Q: The target is a DUF7683 domain-containing protein from Streptomycetaceae: MSSEDLGAVWVLQGFSKVDDFLRTEFPIGREQIMQLREVITPDADDPWMFDGYDVPIELWPAVDAILQCGPPDPGLDYQTGCYAAD

The starting nanobody, numbered sequentially along its chain, is: QVQLVESGGGLVQAGGSLRLSCAASGSISRYLAMGWYRQAPGKQRELVAAILPDGDTDYADSVKGRFTISRDNAKNTVYLQMNSLKPGDTAVYYCNLLKLRGYGRIDYWGQGTQVTVSS

Co-folded model of the target and the binder:
């Protein structure tokens, strides 16, 4: 069963600092989320990062090395997220 | 609403083994994870082991090498093989089933089964 068959989609979400609306989503692969949890430590009861987690700007070099997502937009707040794939 | 039925708890001497089972009453094909938590008196509930449909697992450090979680996808059942039991493993063990709905995480819980490890 591939990561796509799990029915879970991980994303890096950017929310506008001005109005809190979601502005960007960047996909995070199954293998990438396993690498990312070493940088953004999830809660002990959430080892696969199904909950959302803040991505602080000071961690961006490590996050970008894993995701190849490019530089952060200073107008956005970033979080990981996971949603059900239909 | 899914029901979770736990079995296999009991009293066992230190060094012994127990096997817990948890069966879901309905289809769990849309559920993302199944697992076991435990709660000892005066302590917070903690994750013991969890398993994904593809067989990927996670264990609390305190049980690694002694406990093994497994899942029977056809029966919608999860098992916890507990070997080399210690008095510190004494707790109520709860079955957990997790799903996502949109961006929401929803947990379903069994009623718990007592495991008591005597020295």
């Amino acid at each position: 069963m591939s990561s796509e068959d799990l029915g879970a989609v991980w994303v890096l979400q950017g929310f506008s600092k001005v109005d809190d609306f979601l502005r960007t989503e960047f996909p995070i692969g199954r293998e990438q989320i396993m690498q990312l949890r070493e940088v953004i430590t999830p809660d002990a009861d959430d080892p696969w990062m199904f909950d959302g987690y803040d991505v602080p700007i000071e961690l961006w070099p490590a996050v970008d090395a894993i995701l190849q997502c490019g530089p952060p937009d200073p107008g956005l707040d970033y979080q990981t997220g996971c949603y059900a794939a239909d | 609403q899914v029901q979770l039925v736990e079995s296999g708890g009991g009293l066992v001497q230190a060094g012994g083994s127990l096997r817990l089972s948890c069966a879901a009453s309905g289809s769990i094909s849309r559920y993302l994870a199944m697992g076991w938590y435990r709660q000892a008196p005066g302590k917070q509930r903690e994750l013991v082991a969890a398993i994904l449909p593809d067989g990927d697992t996670d264990y609390a450090d305190s049980v690694k090498g002694r406990f093994t979680i497994s899942r029977d996808n056809a029966k919608n059942t999860v098992y916890l093989q507990m070997n080399s039991l210690k008095p510190g493993d004494t707790a109520v063990y709860y079955c957990n089933l997790l799903k996502l709905r949109g961006y929401g995480r929803i947990d379903y819980w069994g009623q718990g089964t007592q495991v008591t490890v005597s020295s």

A: Every structure and binding outcome discussed here is computed, not measured.

Q: What is the predicted verdict on I51L/L98K?

A: Strongly detrimental. In CDR2, I51 only grazes the target's W48, whereas L98 in CDR3 rests against its F50. The variant has no reliable pose. Putting a charged lysine at a greasy contact is a plausible cause, though the changes cannot be separated.

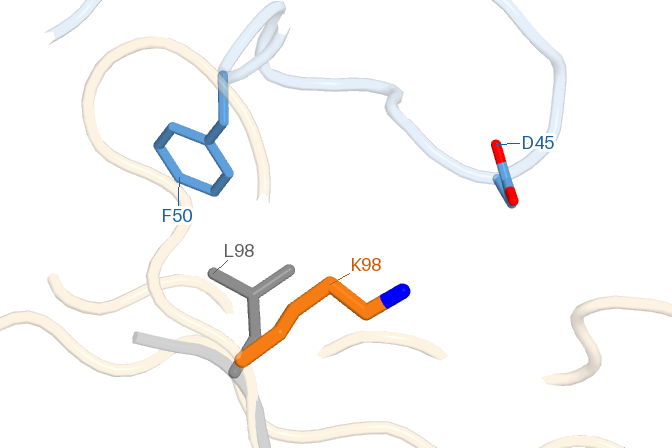
L98K on the parent's pose near target D45 and F50, with the old side chain gray, the new orange and the target blue. In every panel, a dashed line is a polar contact in that particular model; some don't hold up in repeat predictions, and the text doesn't count them.

Q: Does L52Q/Y103F show enhanced predicted affinity over the parent?

A: No, greatly diminished. L52 in CDR2 touches the target's hydrophobic L6, W48 and F50, while Y103 in CDR3 hydrogen-bonds to its Q13 and E25. Glutamine adds a polar amide and phenylalanine removes the hydroxyl; either could explain the unsettled pose.

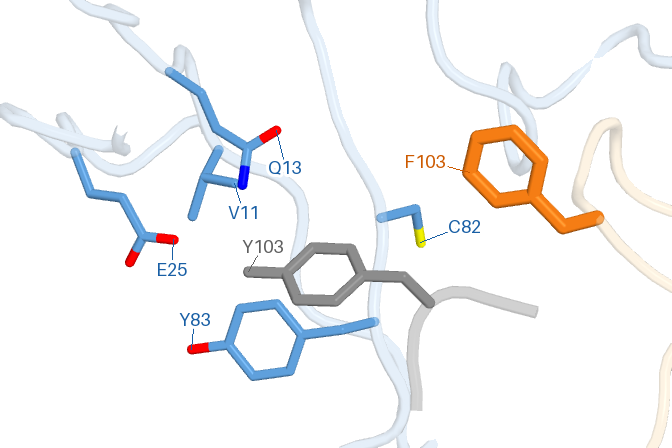
Y103F on the parent's pose near target Q13 and E25.

Q: Which direction does predicted binding move with L52D/R105Y?

A: Sharply downward, with no dependable pose. R105 in CDR3 forms salt bridges with target D46 and D51 and hydrogen-bonds to the D45 backbone. Tyrosine cannot supply that positive charge, and aspartate at 52 would bring a charge against hydrophobic residues.

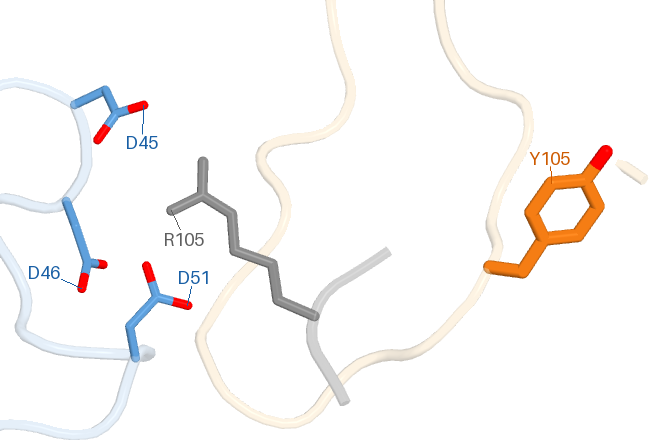
R105Y on the parent's pose near target D45, D46 and D51.

Q: If L52W/P53M were the only difference from the parent, would predicted binding remain the same?

A: No, it would fall steeply. Both CDR2 residues lean on target L6. The replacements are hydrophobic, yet no convincing complex forms. Tryptophan may be too bulky here.

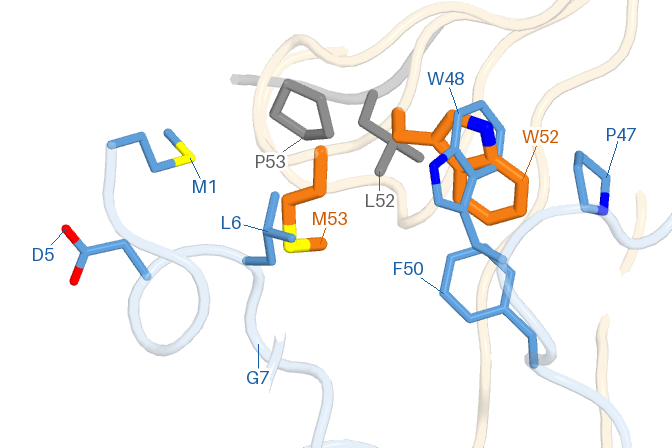
L52W/P53M on the parent's pose near target L6, W48 and F50.

Q: And the predicted verdict on L52F/D58L?

A: Heavily detrimental, with the pose unresolved. Phenylalanine again puts a ring at 52, possibly crowding the site. D58 in CDR2 lies against target P47 and W48, where leucine might seem suitable, so the contacts offer no clear explanation there.

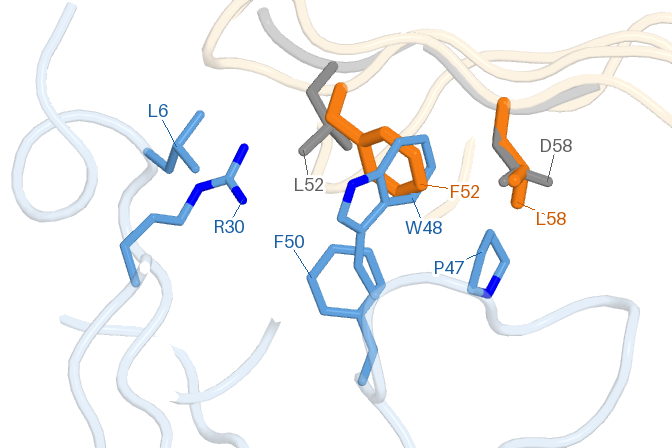
L52F/D58L on the parent's pose near target L6, P47 and W48.

Q: Is predicted affinity enhanced with D58S/L100P?

A: No, it is much diminished, and the placement is uncertain. Serine trims the side chain beside target P47 and W48. L100 in CDR3 covers target F50, C82, Y83 and A84; proline would reach less far and could distort the loop.

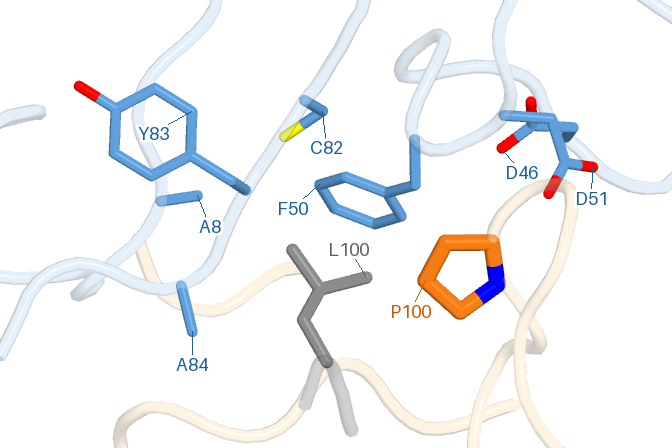
L100P on the parent's pose near target F50, C82, Y83 and A84.

Q: Where does predicted binding go with D56L/G102V?

A: Far downward, leaving no trustworthy pose. D56 in CDR2 makes a salt bridge with the target's R30 and a hydrogen bond to its W48, neither possible for a leucine side chain. G102 in CDR3 bonds backbone to backbone with target A84, and valine could restrict that loop.

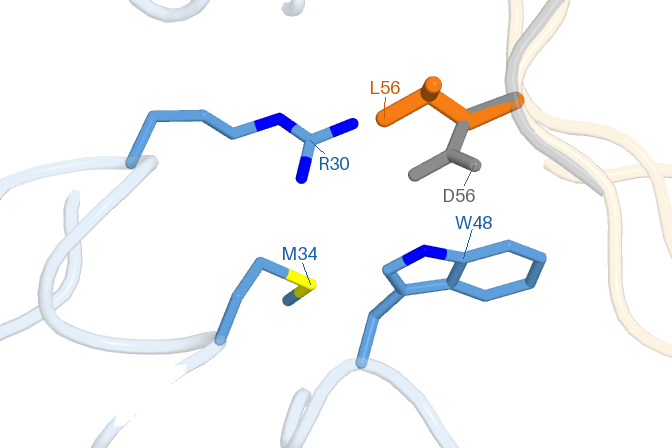
D56L on the parent's pose near target R30 and W48.

Q: With only L32Y/D54Y, would predicted binding stay the same?

A: No, it would drop greatly. L32 in CDR1 nestles against target L6, A8 and F50, and D54 in CDR2 also pairs with the target's R30. The tyrosines add bulk and remove that charge, perhaps explaining why no pose is convincing.

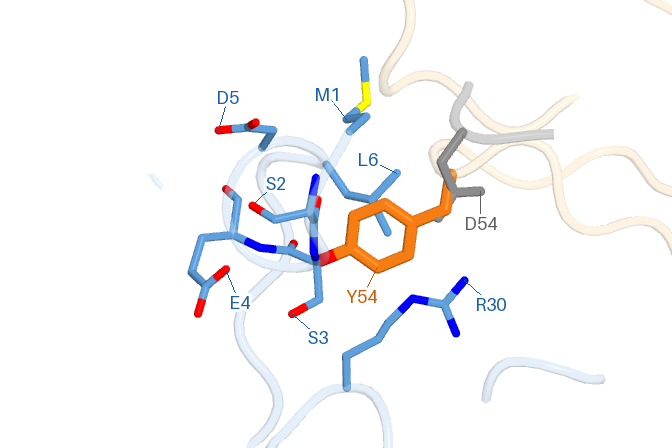
D54Y on the parent's pose near target M1, L6 and R30.

Q: What is the predicted verdict on D58V/Y103I?

A: Very detrimental, without a settled complex. Isoleucine lacks both the ring Y103 lays on target C82 and Y83 and its hydrogen-bonding hydroxyl. Valine's effect beside target P47 and W48 cannot be isolated.

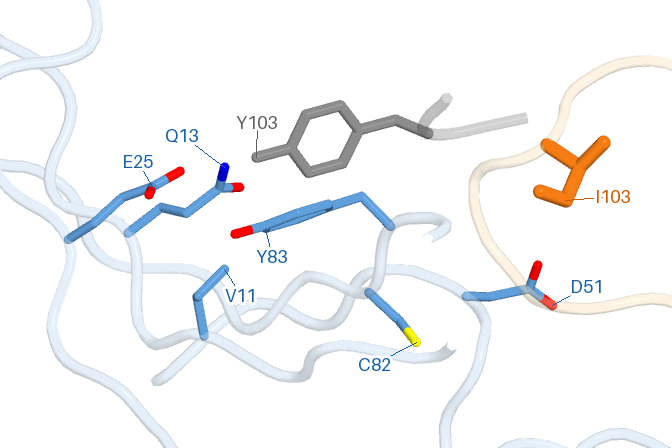
Y103I on the parent's pose near target Q13, E25, C82 and Y83.

Q: Does Y103V/R105Y enhance predicted affinity?

A: No, it diminishes it severely, and the pose is unreliable. CDR3 gives up the groups that bond to target Q13 and E25 and pair with D46 and D51, probably weakening neighboring anchors together.

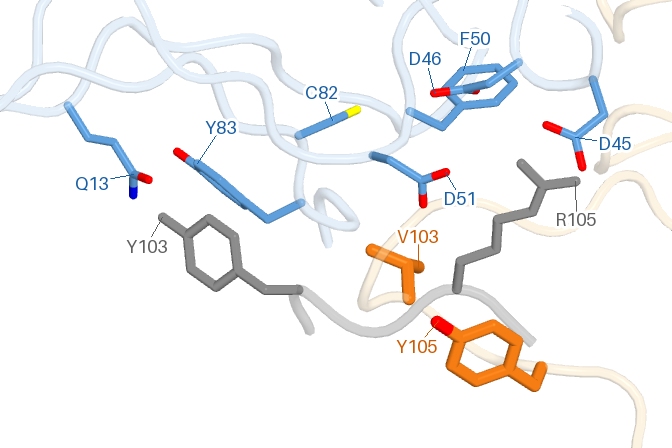
Y103V/R105Y on the parent's pose near target Q13, D46 and D51.

Q: Which way does predicted binding move with L52I/D58S?

A: Upward, and this variant becomes the parent. I52 keeps target L6 and W48 but lets go of F50, S58 still touches P47 and W48, and the binder's D54 loses target M1. These contacts do not explain the gain. Since D58S is accepted here, L100P looks the likelier culprit in their earlier pairing.

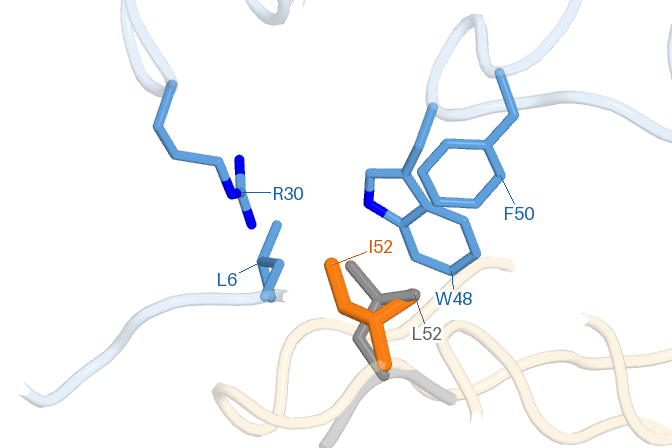
L52I near target L6, W48 and F50.

Q: If Y103N/R105N were the only difference from this parent, would predicted binding hold steady?

A: No, it would plunge, with no credible pose. Asparagine can hydrogen-bond, but it lacks Y103's ring against target G81, C82 and Y83, and R105's reach and charge toward D46 and D51. Polarity alone seems insufficient.

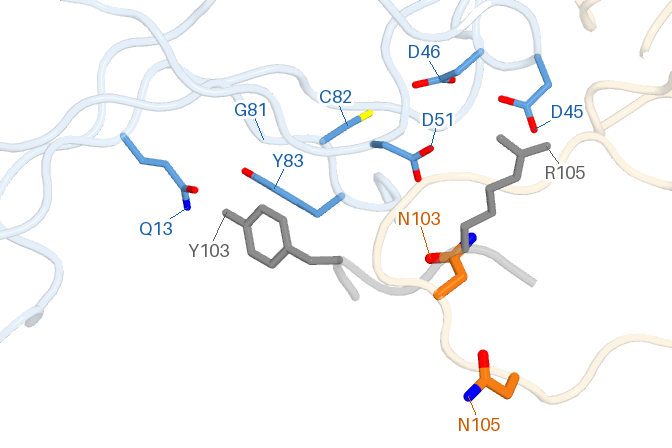
Y103N/R105N on the parent's pose near target D46, D51, C82 and Y83.

Q: The predicted verdict on T57M/Y103M?

A: Strongly detrimental; the complex is unresolved. T57 in CDR2 merely brushes target W48, so suspicion falls on 103, where flexible methionine is unlikely to reproduce tyrosine's flat packing and hydrogen bonds.

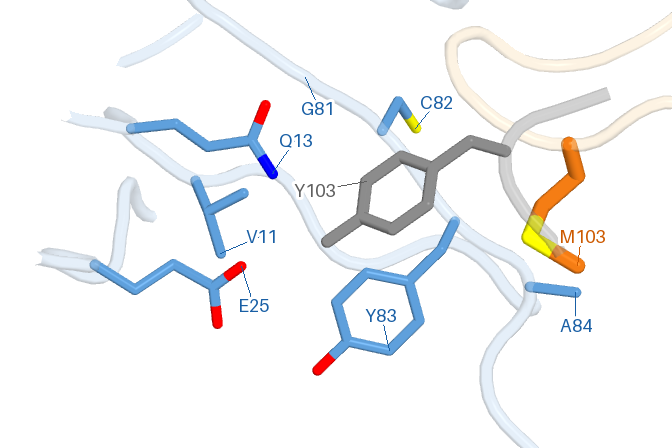
Y103M on the parent's pose near target Q13, E25 and Y83.

Q: Does G102V/Y103W show enhanced predicted affinity?

A: No, far diminished, with no secure placement. Tryptophan remains aromatic but is larger and has no hydroxyl for target Q13 and E25. Valine may also disturb the backbone contact with target A84.

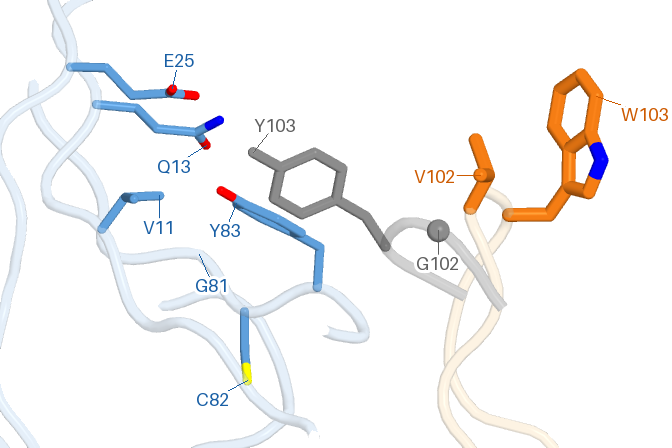
G102V/Y103W on the parent's pose near target Q13, E25 and Y83.

Q: Which direction does predicted binding take with I52T/P53I?

A: Upward, making this the new parent. T52 keeps target W48 but releases L6, which I53 touches as proline did. In CDR3, Y103 gains target V11, while L100 and G102 lose A84, so that backbone bond appears dispensable. A compact residue at 52 may complement a larger hydrophobic one at 53, but neither earns the credit alone.

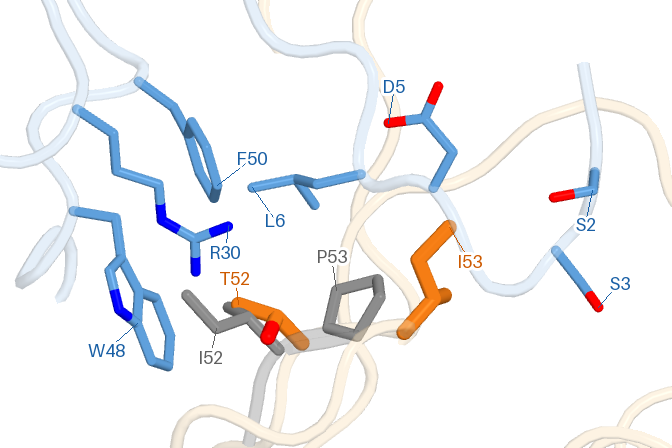
I52T/P53I near target L6, W48 and F50.

Q: With D54H/S58M as the only difference, would predicted binding be unchanged?

A: No, it would decrease sharply, and the pose becomes doubtful. Histidine removes the negative charge D54 offers the target's R30, while methionine may be too long beside its P47 and W48.

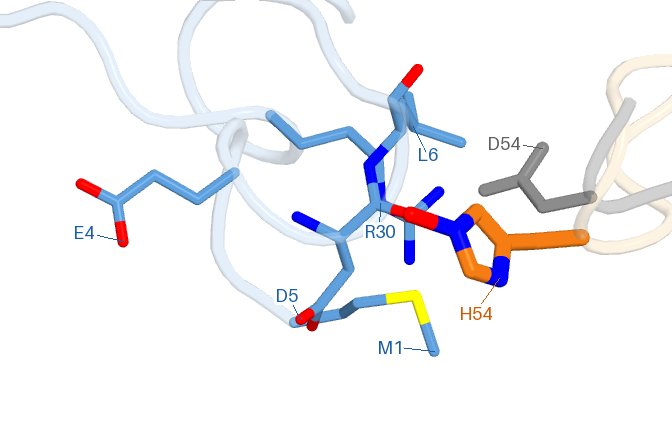
D54H near target L6 and R30.

Q: What is the predicted verdict on R30A/L100D?

A: Highly detrimental, with no reliable complex. The binder's own R30, in CDR1, forms a salt bridge with target D86, which alanine cannot. Aspartate at 100 would put a charge where leucine meets target F50, C82 and Y83. Either could hurt.

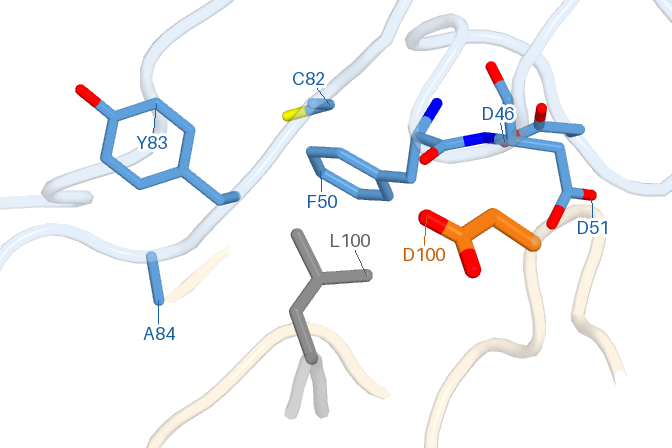
L100D on the parent's pose near target F50, C82 and Y83.

Q: Is predicted affinity enhanced by T52N/S58K?

A: No, greatly diminished, and the pose is unsettled. T52 and S58 both lie against target W48. Asparagine trades threonine's methyl and hydroxyl for an amide, and lysine is long and charged, so both may fit that ring poorly.

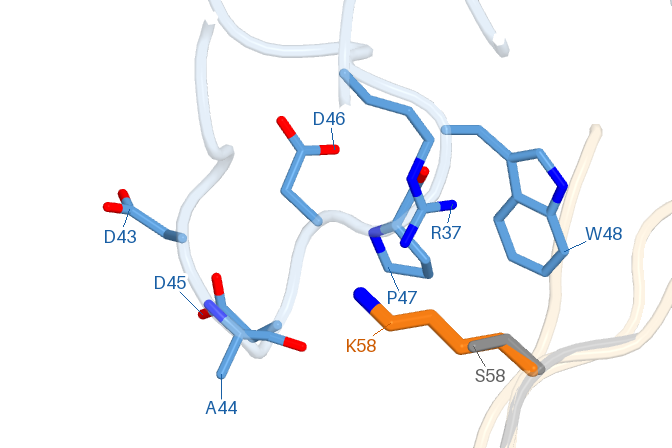
S58K on the parent's pose near target P47 and W48.

Q: Which design is best overall, and what does this target want?

A: The best carries L52T/P53I/D58S and is predicted to bind far better than the start, with a confident interface: QVQLVESGGGLVQAGGSLRLSCAASGSISRYLAMGWYRQAPGKQRELVAAITIDGDTSYADSVKGRFTISRDNAKNTVYLQMNSLKPGDTAVYYCNLLKLRGYGRIDYWGQGTQVTVSS

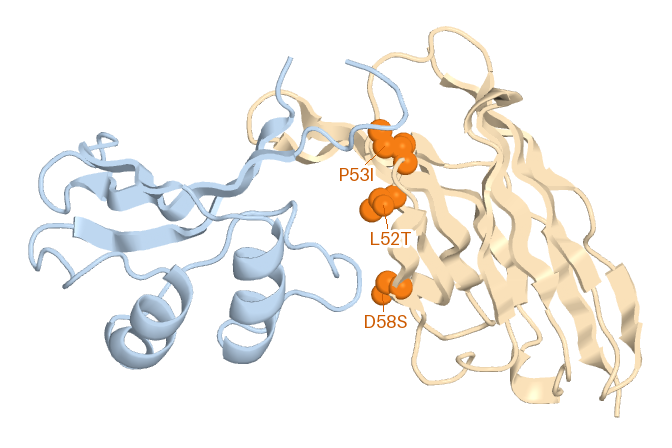
The final complex, with the target pale blue, the binder pale orange and the changed side chains as orange spheres.

The predictions favor hydrophobic side chains at binder positions 32, 53, 98 and 100, collectively covering target L6, F50, C82 and Y83, with framework Y37 and L47 resting against its D45 to P47 loop. Beside target W48, they favor compact residues: threonine at 52 and serine at 58.

They also favor matched charges, with binder D54 and D56 facing target R30, binder R105 facing D46 and D51, and binder R30 facing D86. Position 103 appears to need tyrosine, which packs against the target's strands and hydrogen-bonds to its E25.

Because every change comes paired, individual preferences remain inferences. The predictions argue against rings, amides or acids at 52, long or hydrophobic side chains at 58, charges at 98 or 100, proline at 100, and giving up Y103 or the salt bridges.